Engineer: What surface does the binder cover on our target, the Toprim domain of the recombination protein RecR from Levilactobacillus brevis?

Analyst: A mostly helical face and an adjoining loop, mixing hydrophobic, polar and charged side chains. All structures and binding effects here come from a structure prediction model, not from laboratory tests.

Engineer: The target sequence is: THVLVVEQPKDIMVMEKMKEYHGLYHVLHGVMSPIEGKGPEDLNIASLINRLQQNPNIKEVIIATNATPEGEATAMYLSRLIKPAGIKVTRLAHGLS

The starting antibody Fv, numbered sequentially along each chain, is: VH: EVQLLESGGGLVQPGGSLRLSCAASGFTFNDYLMSWVRQAPGKGLEWVSAIGVNSGNTYYADSVKGRFTISRDNSKNTLYLQMNSLRAEDTAVYYCARALFAIIKYFDLWGRGTLVTVSS VL: QSVLTQPPSVSAAPGQKVTISCSGSSSNDIDEFLSWYQQLPGTAPKLLIYDISWRKSGIPDRFSGSKSGTSATLGITGLQTGDEADYYCGTGDYRGNAVVFGGGTKLTVL

The predicted pose of the binder on its target:
Amino acid sequence: THVLVVEQPKDIMVMEKMKEYHGLYHVLHGVMSPIEGKGPEDLNIASLINRLQQNPNIKEVIIATNATPEGEATAMYLSRLIKPAGIKVTRLAHGLS
Amino acid sequence: EVQLLESGGGLVQPGGSLRLSCAASGFTFNDYLMSWVRQAPGKGLEWVSAIGVNSGNTYYADSVKGRFTISRDNSKNTLYLQMNSLRAEDTAVYYCARALFAIIKYFDLWGRGTLVTVSS
Amino acid sequence: QSVLTQPPSVSAAPGQKVTISCSGSSSNDIDEFLSWYQQLPGTAPKLLIYDISWRKSGIPDRFSGSKSGTSATLGITGLQTGDEADYYCGTGDYRGNAVVFGGGTKLTVL
């Protein structure tokens, strides 16, 4: 089972219109942004980690944050946090926008 | 309001046993990895043990493996540490701690601690 | 098994800056998940900094964290008498199975 991680709820609609992904979604509600004062604890990261821990059948997390400096930094942070748990982490090459 | 409260500390002789409890309130206990960290008088912090959200994953420092057992009761929002075969070097304040991201890397909430003294 | 080395004590006057180092035994011992804790006298530890440099919510920006090579550093500017405390670094192992703390640094504000 897969979880696709997106920045905003609207990103789910974009992905659903493509009809190529049929797994679960997780919405971060933002990205890490030093300028806006948003750090990792301001995002829905704790809930993602809890979800992964409570659902051991989830074997892959696909990170679909936008291809911006903030989106890439967020993807790198999540990868570093999740990979040690033995879960496959994949970065979507171009994000959703 | 968000807090951890340890209990069960006391004086015990070497070779004895003691069970510590940590009552959690103000947050969804079931969602968090929980840990015990101890501090001998006048000394630094030493991680002791941790237990995952799904109960099956327990972790122990080498110094306590085989002697201490961590457990949790999610229906009572309570973390436990069963300490057997106690030694003088186990004398410490024992802190209950909550992991920031539900993994054992950072502890963002700590209790006030409970003192365990192992002495003849 | 990593060993994290901190100086036993540091001191500075109010209003000054101080740094507290945390060093591994080799260049690969400090990972990206290193954290800093403050323990005021007679109290439990409090998380200040996680992931090398991210401040926990509510921590003033006078506290900062950084990493260079084999060392992580906690910086405190504008020292106040209330900053007098013990400071610990901590890091998880790369598999997430354990935590190692440094030996602690006593900060005295003169």

What does the first trial, heavy G52N, do?

Analyst: It comes out ahead in the prediction and becomes the running best. The starting design has no reliable placement on the target, and heavy N52, in CDR-H2, makes no consistent contact at this stage. Replacing flexible glycine may steady the loop, but the contacts don't explain the gain.

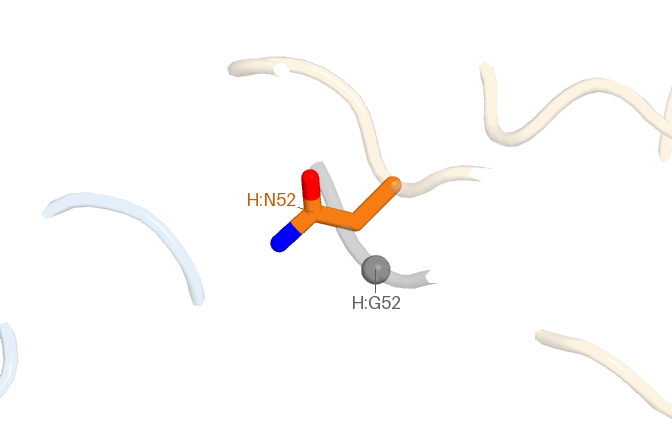
Heavy G52N, with no target residue near enough to draw; close-ups show the old side chain in gray, the new in orange and target residues in blue. The close-ups each come from a single predicted structure, whose polar contacts are dashed; some don't hold up in repeat predictions, and the text doesn't count them.

Engineer: And light S57N, in CDR-L2?

Analyst: Predicted binding is improved, so it stays. Serine makes a backbone hydrogen bond to target E41. Asparagine keeps that, rests against E41 and adds a hydrogen bond to target D42, probably because its longer amide reaches farther across this acidic patch.

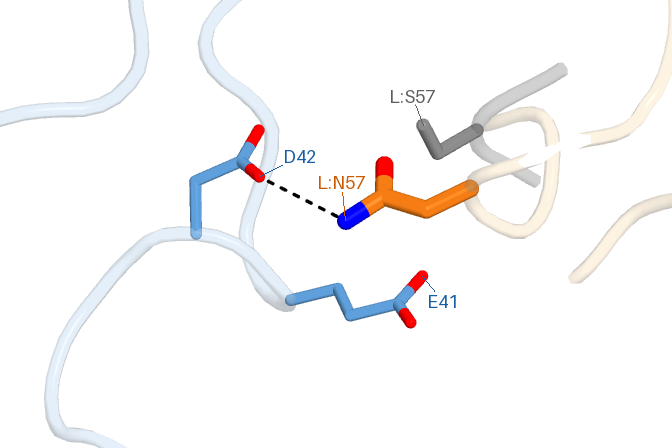
Light S57N with target E41 and D42.

Engineer: What about heavy F101Y + heavy Y106R + light F33Y?

Analyst: That ranks lower and is dropped. In CDR-H3, heavy Y101 keeps phenylalanine's packing against target I45 and A46 but loses P40 and E41, while heavy 106 remains peripheral. Light Y33 trades packing against target R80 and L81 for a hydrogen bond to the R80 backbone. Heavy V53 and I103 also lose contacts. Reduced packing may be the cost, though no single substitution can be blamed.

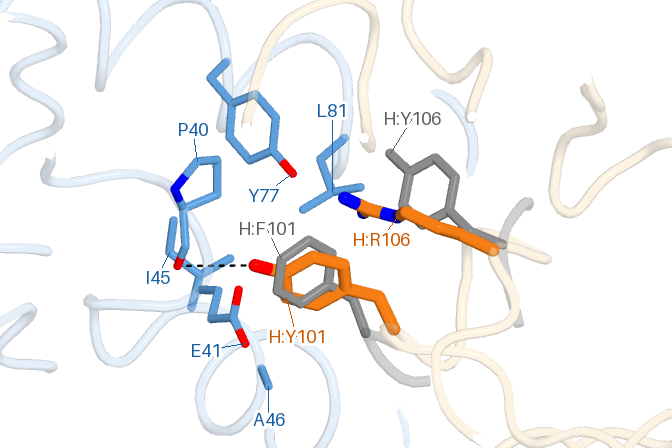
Heavy F101Y + heavy Y106R with target P40, E41, I45, A46, Y77 and L81.

Engineer: How does light K56R fare alone?

Analyst: It is predicted to bind more weakly, so lysine stays. Both residues form a salt bridge with target E41, but only lysine also lies snugly against it. A new hydrogen bond from light Y50 to E41 apparently doesn't compensate.

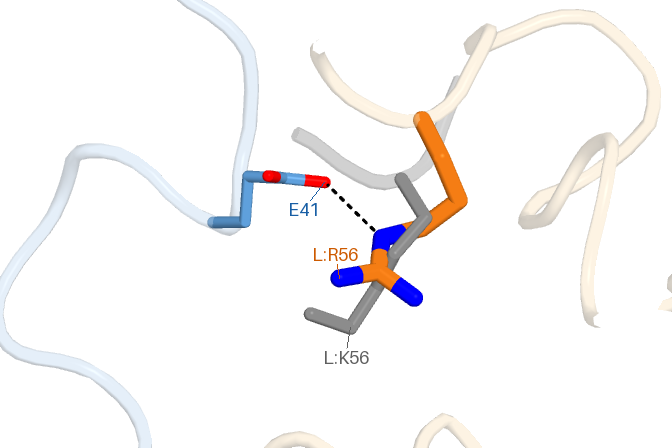
Light K56R with target E41.

Engineer: Take heavy A102E + light E32D + light W54V.

Analyst: The variant falls far behind in the prediction, with no dependable placement. In the running best, heavy A102 grazes target I49 and Q53, light E32 forms a salt bridge with target R80, and light W54 spreads over target M32, P34, K38, G39 and P40. Valine is probably too small to cover that patch, aspartate shortens the reach to R80, and glutamate puts charge near hydrophobic I49. Any could contribute.

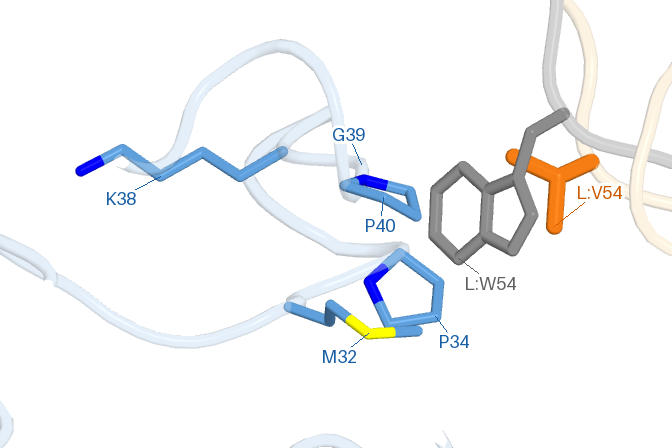
Light W54V with target M32, P34, K38, G39 and P40.

Engineer: What happens with heavy F101W + heavy Y106R + light K56R?

Analyst: This ranks higher, and all three enter the running best. Heavy W101 keeps phenylalanine's contacts and extends to target Y77 and L81. Heavy R106 only brushes those residues, as tyrosine does, and light R56 retains both packing and the salt bridge with target E41. Heavy V53, heavy I103 and light W54 give up some contact. Since both arginine substitutions appear in earlier losing trials, the larger ring is a plausible source of the gain, but it isn't isolated.

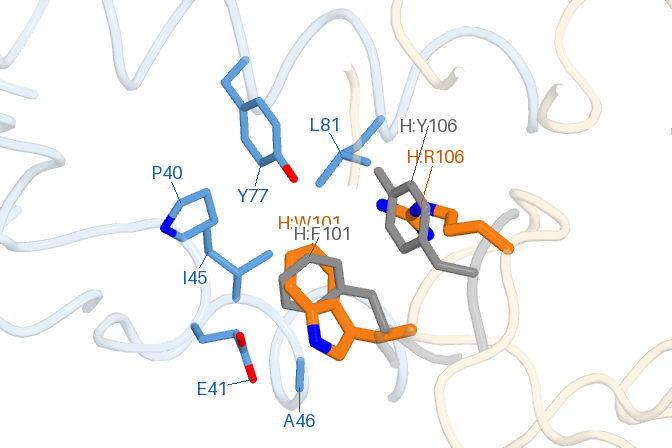
Heavy F101W + heavy Y106R with target P40, E41, I45, A46, Y77 and L81.

Engineer: And heavy V53S + heavy A102W?

Analyst: Predicted binding is sharply reduced, and the model cannot place the antibody with certainty. Beforehand, heavy V53 skims target Q53, and heavy A102 sits at the edge of target I49, Q53 and L81. Tryptophan may not fit where alanine does, although the serine could also matter.

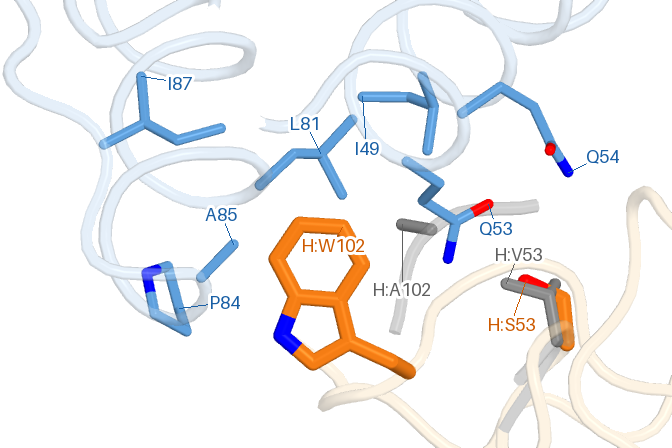
Heavy V53S + heavy A102W laid onto the earlier design's pose, with target I49, Q53, Q54, L81 and P84.

Engineer: How about heavy L100P + heavy W101L?

Analyst: It comes out far ahead in the prediction and becomes the running best. Heavy L100 has no lasting contact, whereas proline lightly meets target E41 and A46. Heavy L101 covers less than tryptophan, just target A46 and L81. However, heavy A102 now nestles against target Q53 with a backbone hydrogen bond, and heavy V53 regains target Q54. Heavy D31 and light R56 lose some packing, and light N57 loses its backbone bond to target E41. A stiffer, less bulky CDR-H3 may seat better, but the two substitutions share the credit.

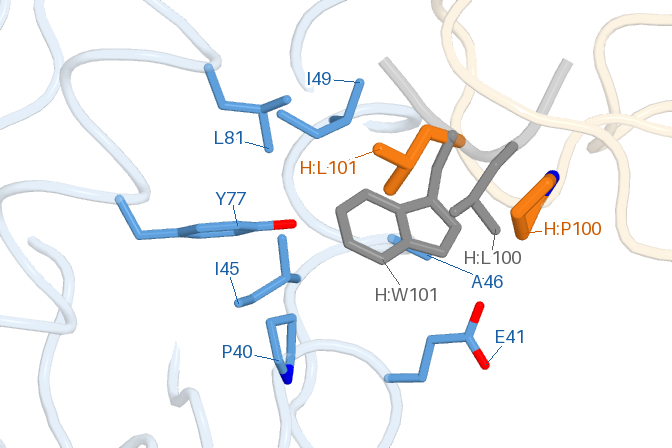
Heavy L100P + heavy W101L with target P40, E41, I45, A46, I49, Y77 and L81.

Engineer: What does heavy D31K + light W54F + light R56E do?

Analyst: It ranks far lower, with no trustworthy complex. Light E56 replaces the salt bridge partner of target E41 with a like charge, which should repel it. Phenylalanine offers the target loop less surface than light W54, and heavy D31, which makes a backbone hydrogen bond to target N50, has its charge reversed. These effects can't be separated.

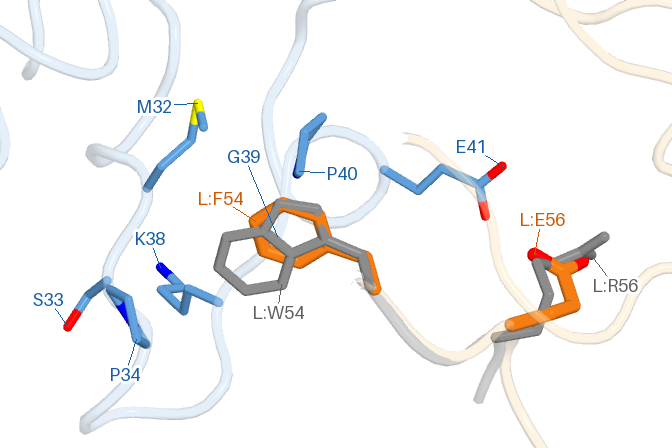
Light W54F + light R56E laid onto the earlier design's pose, with target M32, P34, K38, G39, P40 and E41.

Engineer: And light Y50E + light D51S + light Y94F?

Analyst: Predicted binding drops steeply, and the placement becomes uncertain. Light Y50, a framework residue, lies against target P40 and E41 and hydrogen bonds to the E41 backbone; glutamate would remove the ring and bring acid next to acid. Light D51 hydrogen bonds to target Y77, and light Y94 leans on target P84. The glutamate looks most disruptive, but that is an inference.

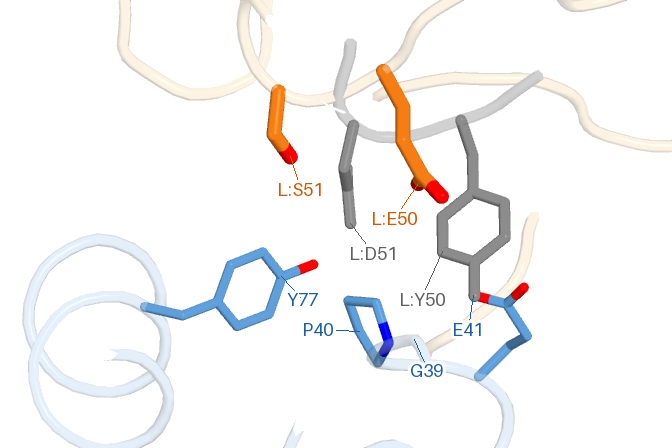
Light Y50E + light D51S with target G39, P40, E41 and Y77.

Engineer: What about light D51L alone?

Analyst: It is predicted to bind much more weakly, without a settled pose. Aspartate both touches target Y77 and hydrogen bonds to it. Leucine is similar in size, but its side chain cannot make that bond, suggesting the polar group matters.

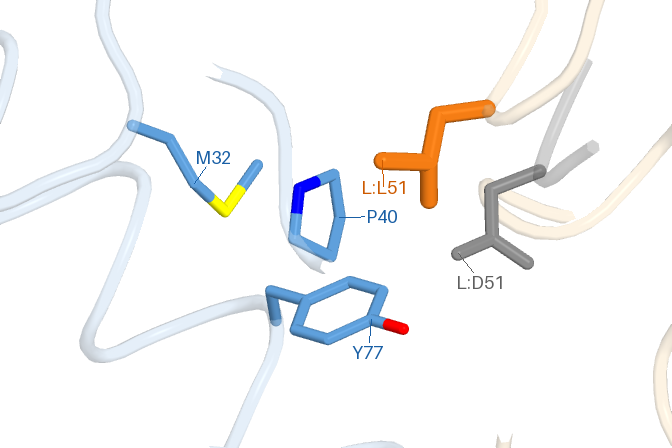
Light D51L with target M32, P40 and Y77.

Engineer: And light D51Y?

Analyst: This also ranks far lower and has no reliable pose. Tyrosine can hydrogen bond, but its hydroxyl sits much farther from the backbone. Together with leucine, this suggests that target Y77 suits a short, charged acceptor here.

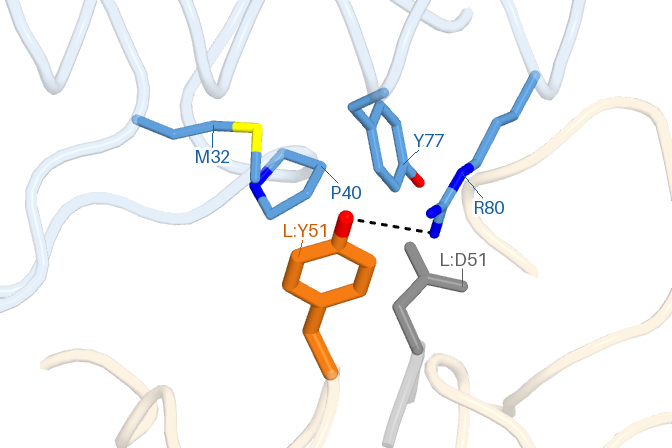
Light D51Y with target M32, P40, Y77 and R80.

Engineer: How does heavy D31H + light E32Q + light Y50R fare?

Analyst: It lands far behind in the prediction, with no convincing placement. Glutamine removes the charge that pairs light E32 with target R80. Arginine might complement target E41, but gives up the ring of light Y50 against target P40. Histidine alters the residue bonded to target N50. Their individual costs are unknown.

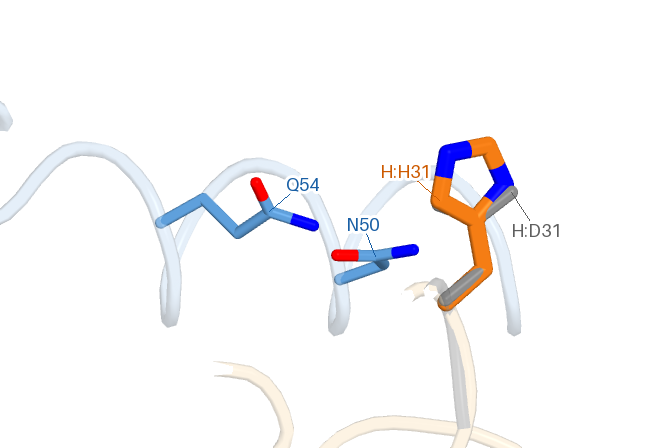
Heavy D31H laid onto the earlier design's pose, with target N50 and Q54.

Engineer: What of heavy L101I?

Analyst: Predicted binding is greatly reduced. Isoleucine keeps target A46 and L81 and adds I49, while light N57 gains a hydrogen bond to target D42. Yet heavy A102 loses its backbone bond to target Q53, and heavy R106 loses the salt bridge to target E41 that it has in the running best. Branching next to the backbone may shift the loop, outweighing the extra contacts.

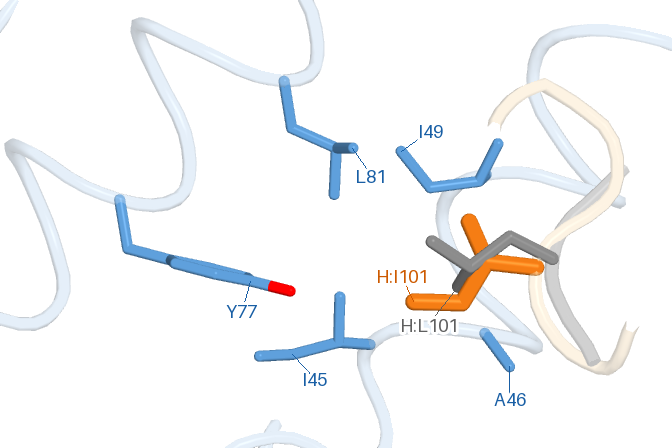
Heavy L101I with target I45, A46, I49, Y77 and L81.

Engineer: And light Y94W, in CDR-L3?

Analyst: It ranks lower, so tyrosine stays. Light Y94 rests on target P84, a common pairing of aromatic and proline rings. Tryptophan holds no stable contact, perhaps because its larger ring cannot lie the same way.

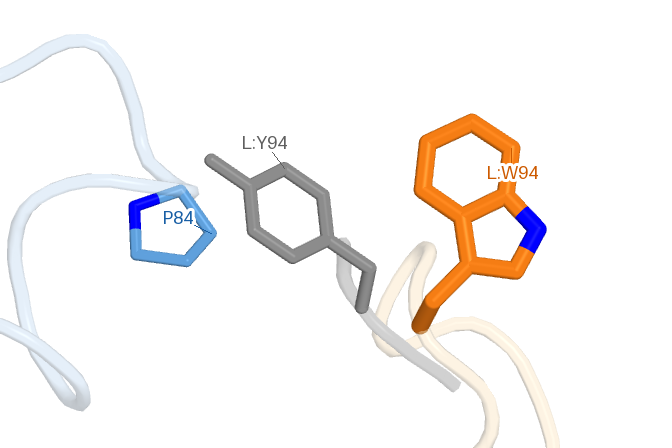
Light Y94W with target P84.

Engineer: What about heavy I103Y + light Y50N?

Analyst: The pair is predicted to bind far more weakly, and no clear pose emerges. Heavy I103 fits against target I49 and L81, where tyrosine may be too bulky, and asparagine lacks the ring and reach of light Y50. Either could be responsible.

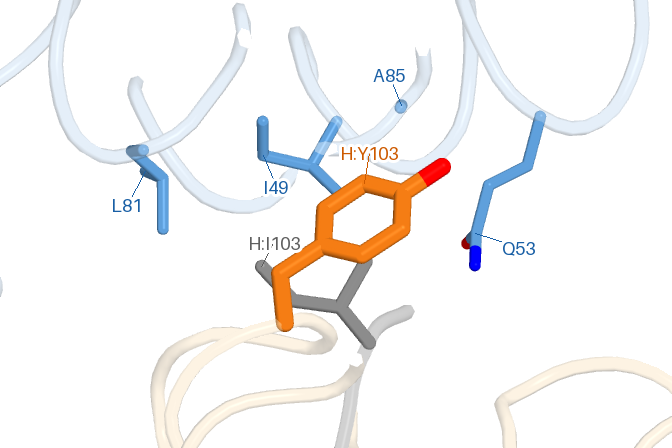
Heavy I103Y with target I49, Q53, L81 and A85.

Engineer: Which design is best overall?

Analyst: The one carrying heavy G52N + heavy L100P + heavy F101L + heavy Y106R + light K56R + light S57N. It ranks far above the start, with a confidently predicted interface in which heavy N52 now hydrogen bonds to target Q53.

Its sequence is: VH: EVQLLESGGGLVQPGGSLRLSCAASGFTFNDYLMSWVRQAPGKGLEWVSAINVNSGNTYYADSVKGRFTISRDNSKNTLYLQMNSLRAEDTAVYYCARAPLAIIKRFDLWGRGTLVTVSS VL: QSVLTQPPSVSAAPGQKVTISCSGSSSNDIDEFLSWYQQLPGTAPKLLIYDISWRRNGIPDRFSGSKSGTSATLGITGLQTGDEADYYCGTGDYRGNAVVFGGGTKLTVL

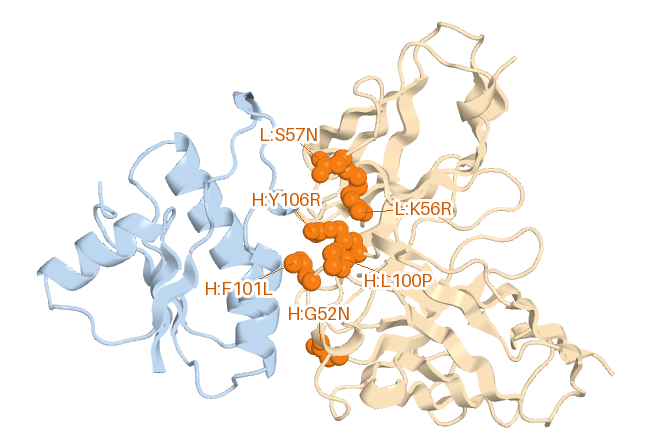
The final complex, with the target pale blue, the binder pale orange and side chains that differ from the start as orange spheres.

Engineer: So what does this target want from a binder?

Analyst: The predictions favor compact hydrophobic side chains against target A46, I49 and L81: heavy L101, A102 and I103, preceded by P100, with the A102 backbone bonded to target Q53. Around them, they favor aromatic rings: light W54 over the target loop, light Y50 at target P40, light F33 at target Y77, R80 and L81, and light Y94 at target P84. Target E41 takes positive partners, light R56 and heavy R106, although heavy D108 leaves a like charge nearby. Target R80 pairs with acidic light E32, and target Y77 with the short carboxylate of light D51.

Single substitutions argue most clearly against leucine or tyrosine at light 51, isoleucine at heavy 101 and tryptophan at light 94. Combined trials suggest, less firmly, avoiding new acids near target E41, extra bulk at heavy 102 or 103, and loss of the large rings at light 50 and 54.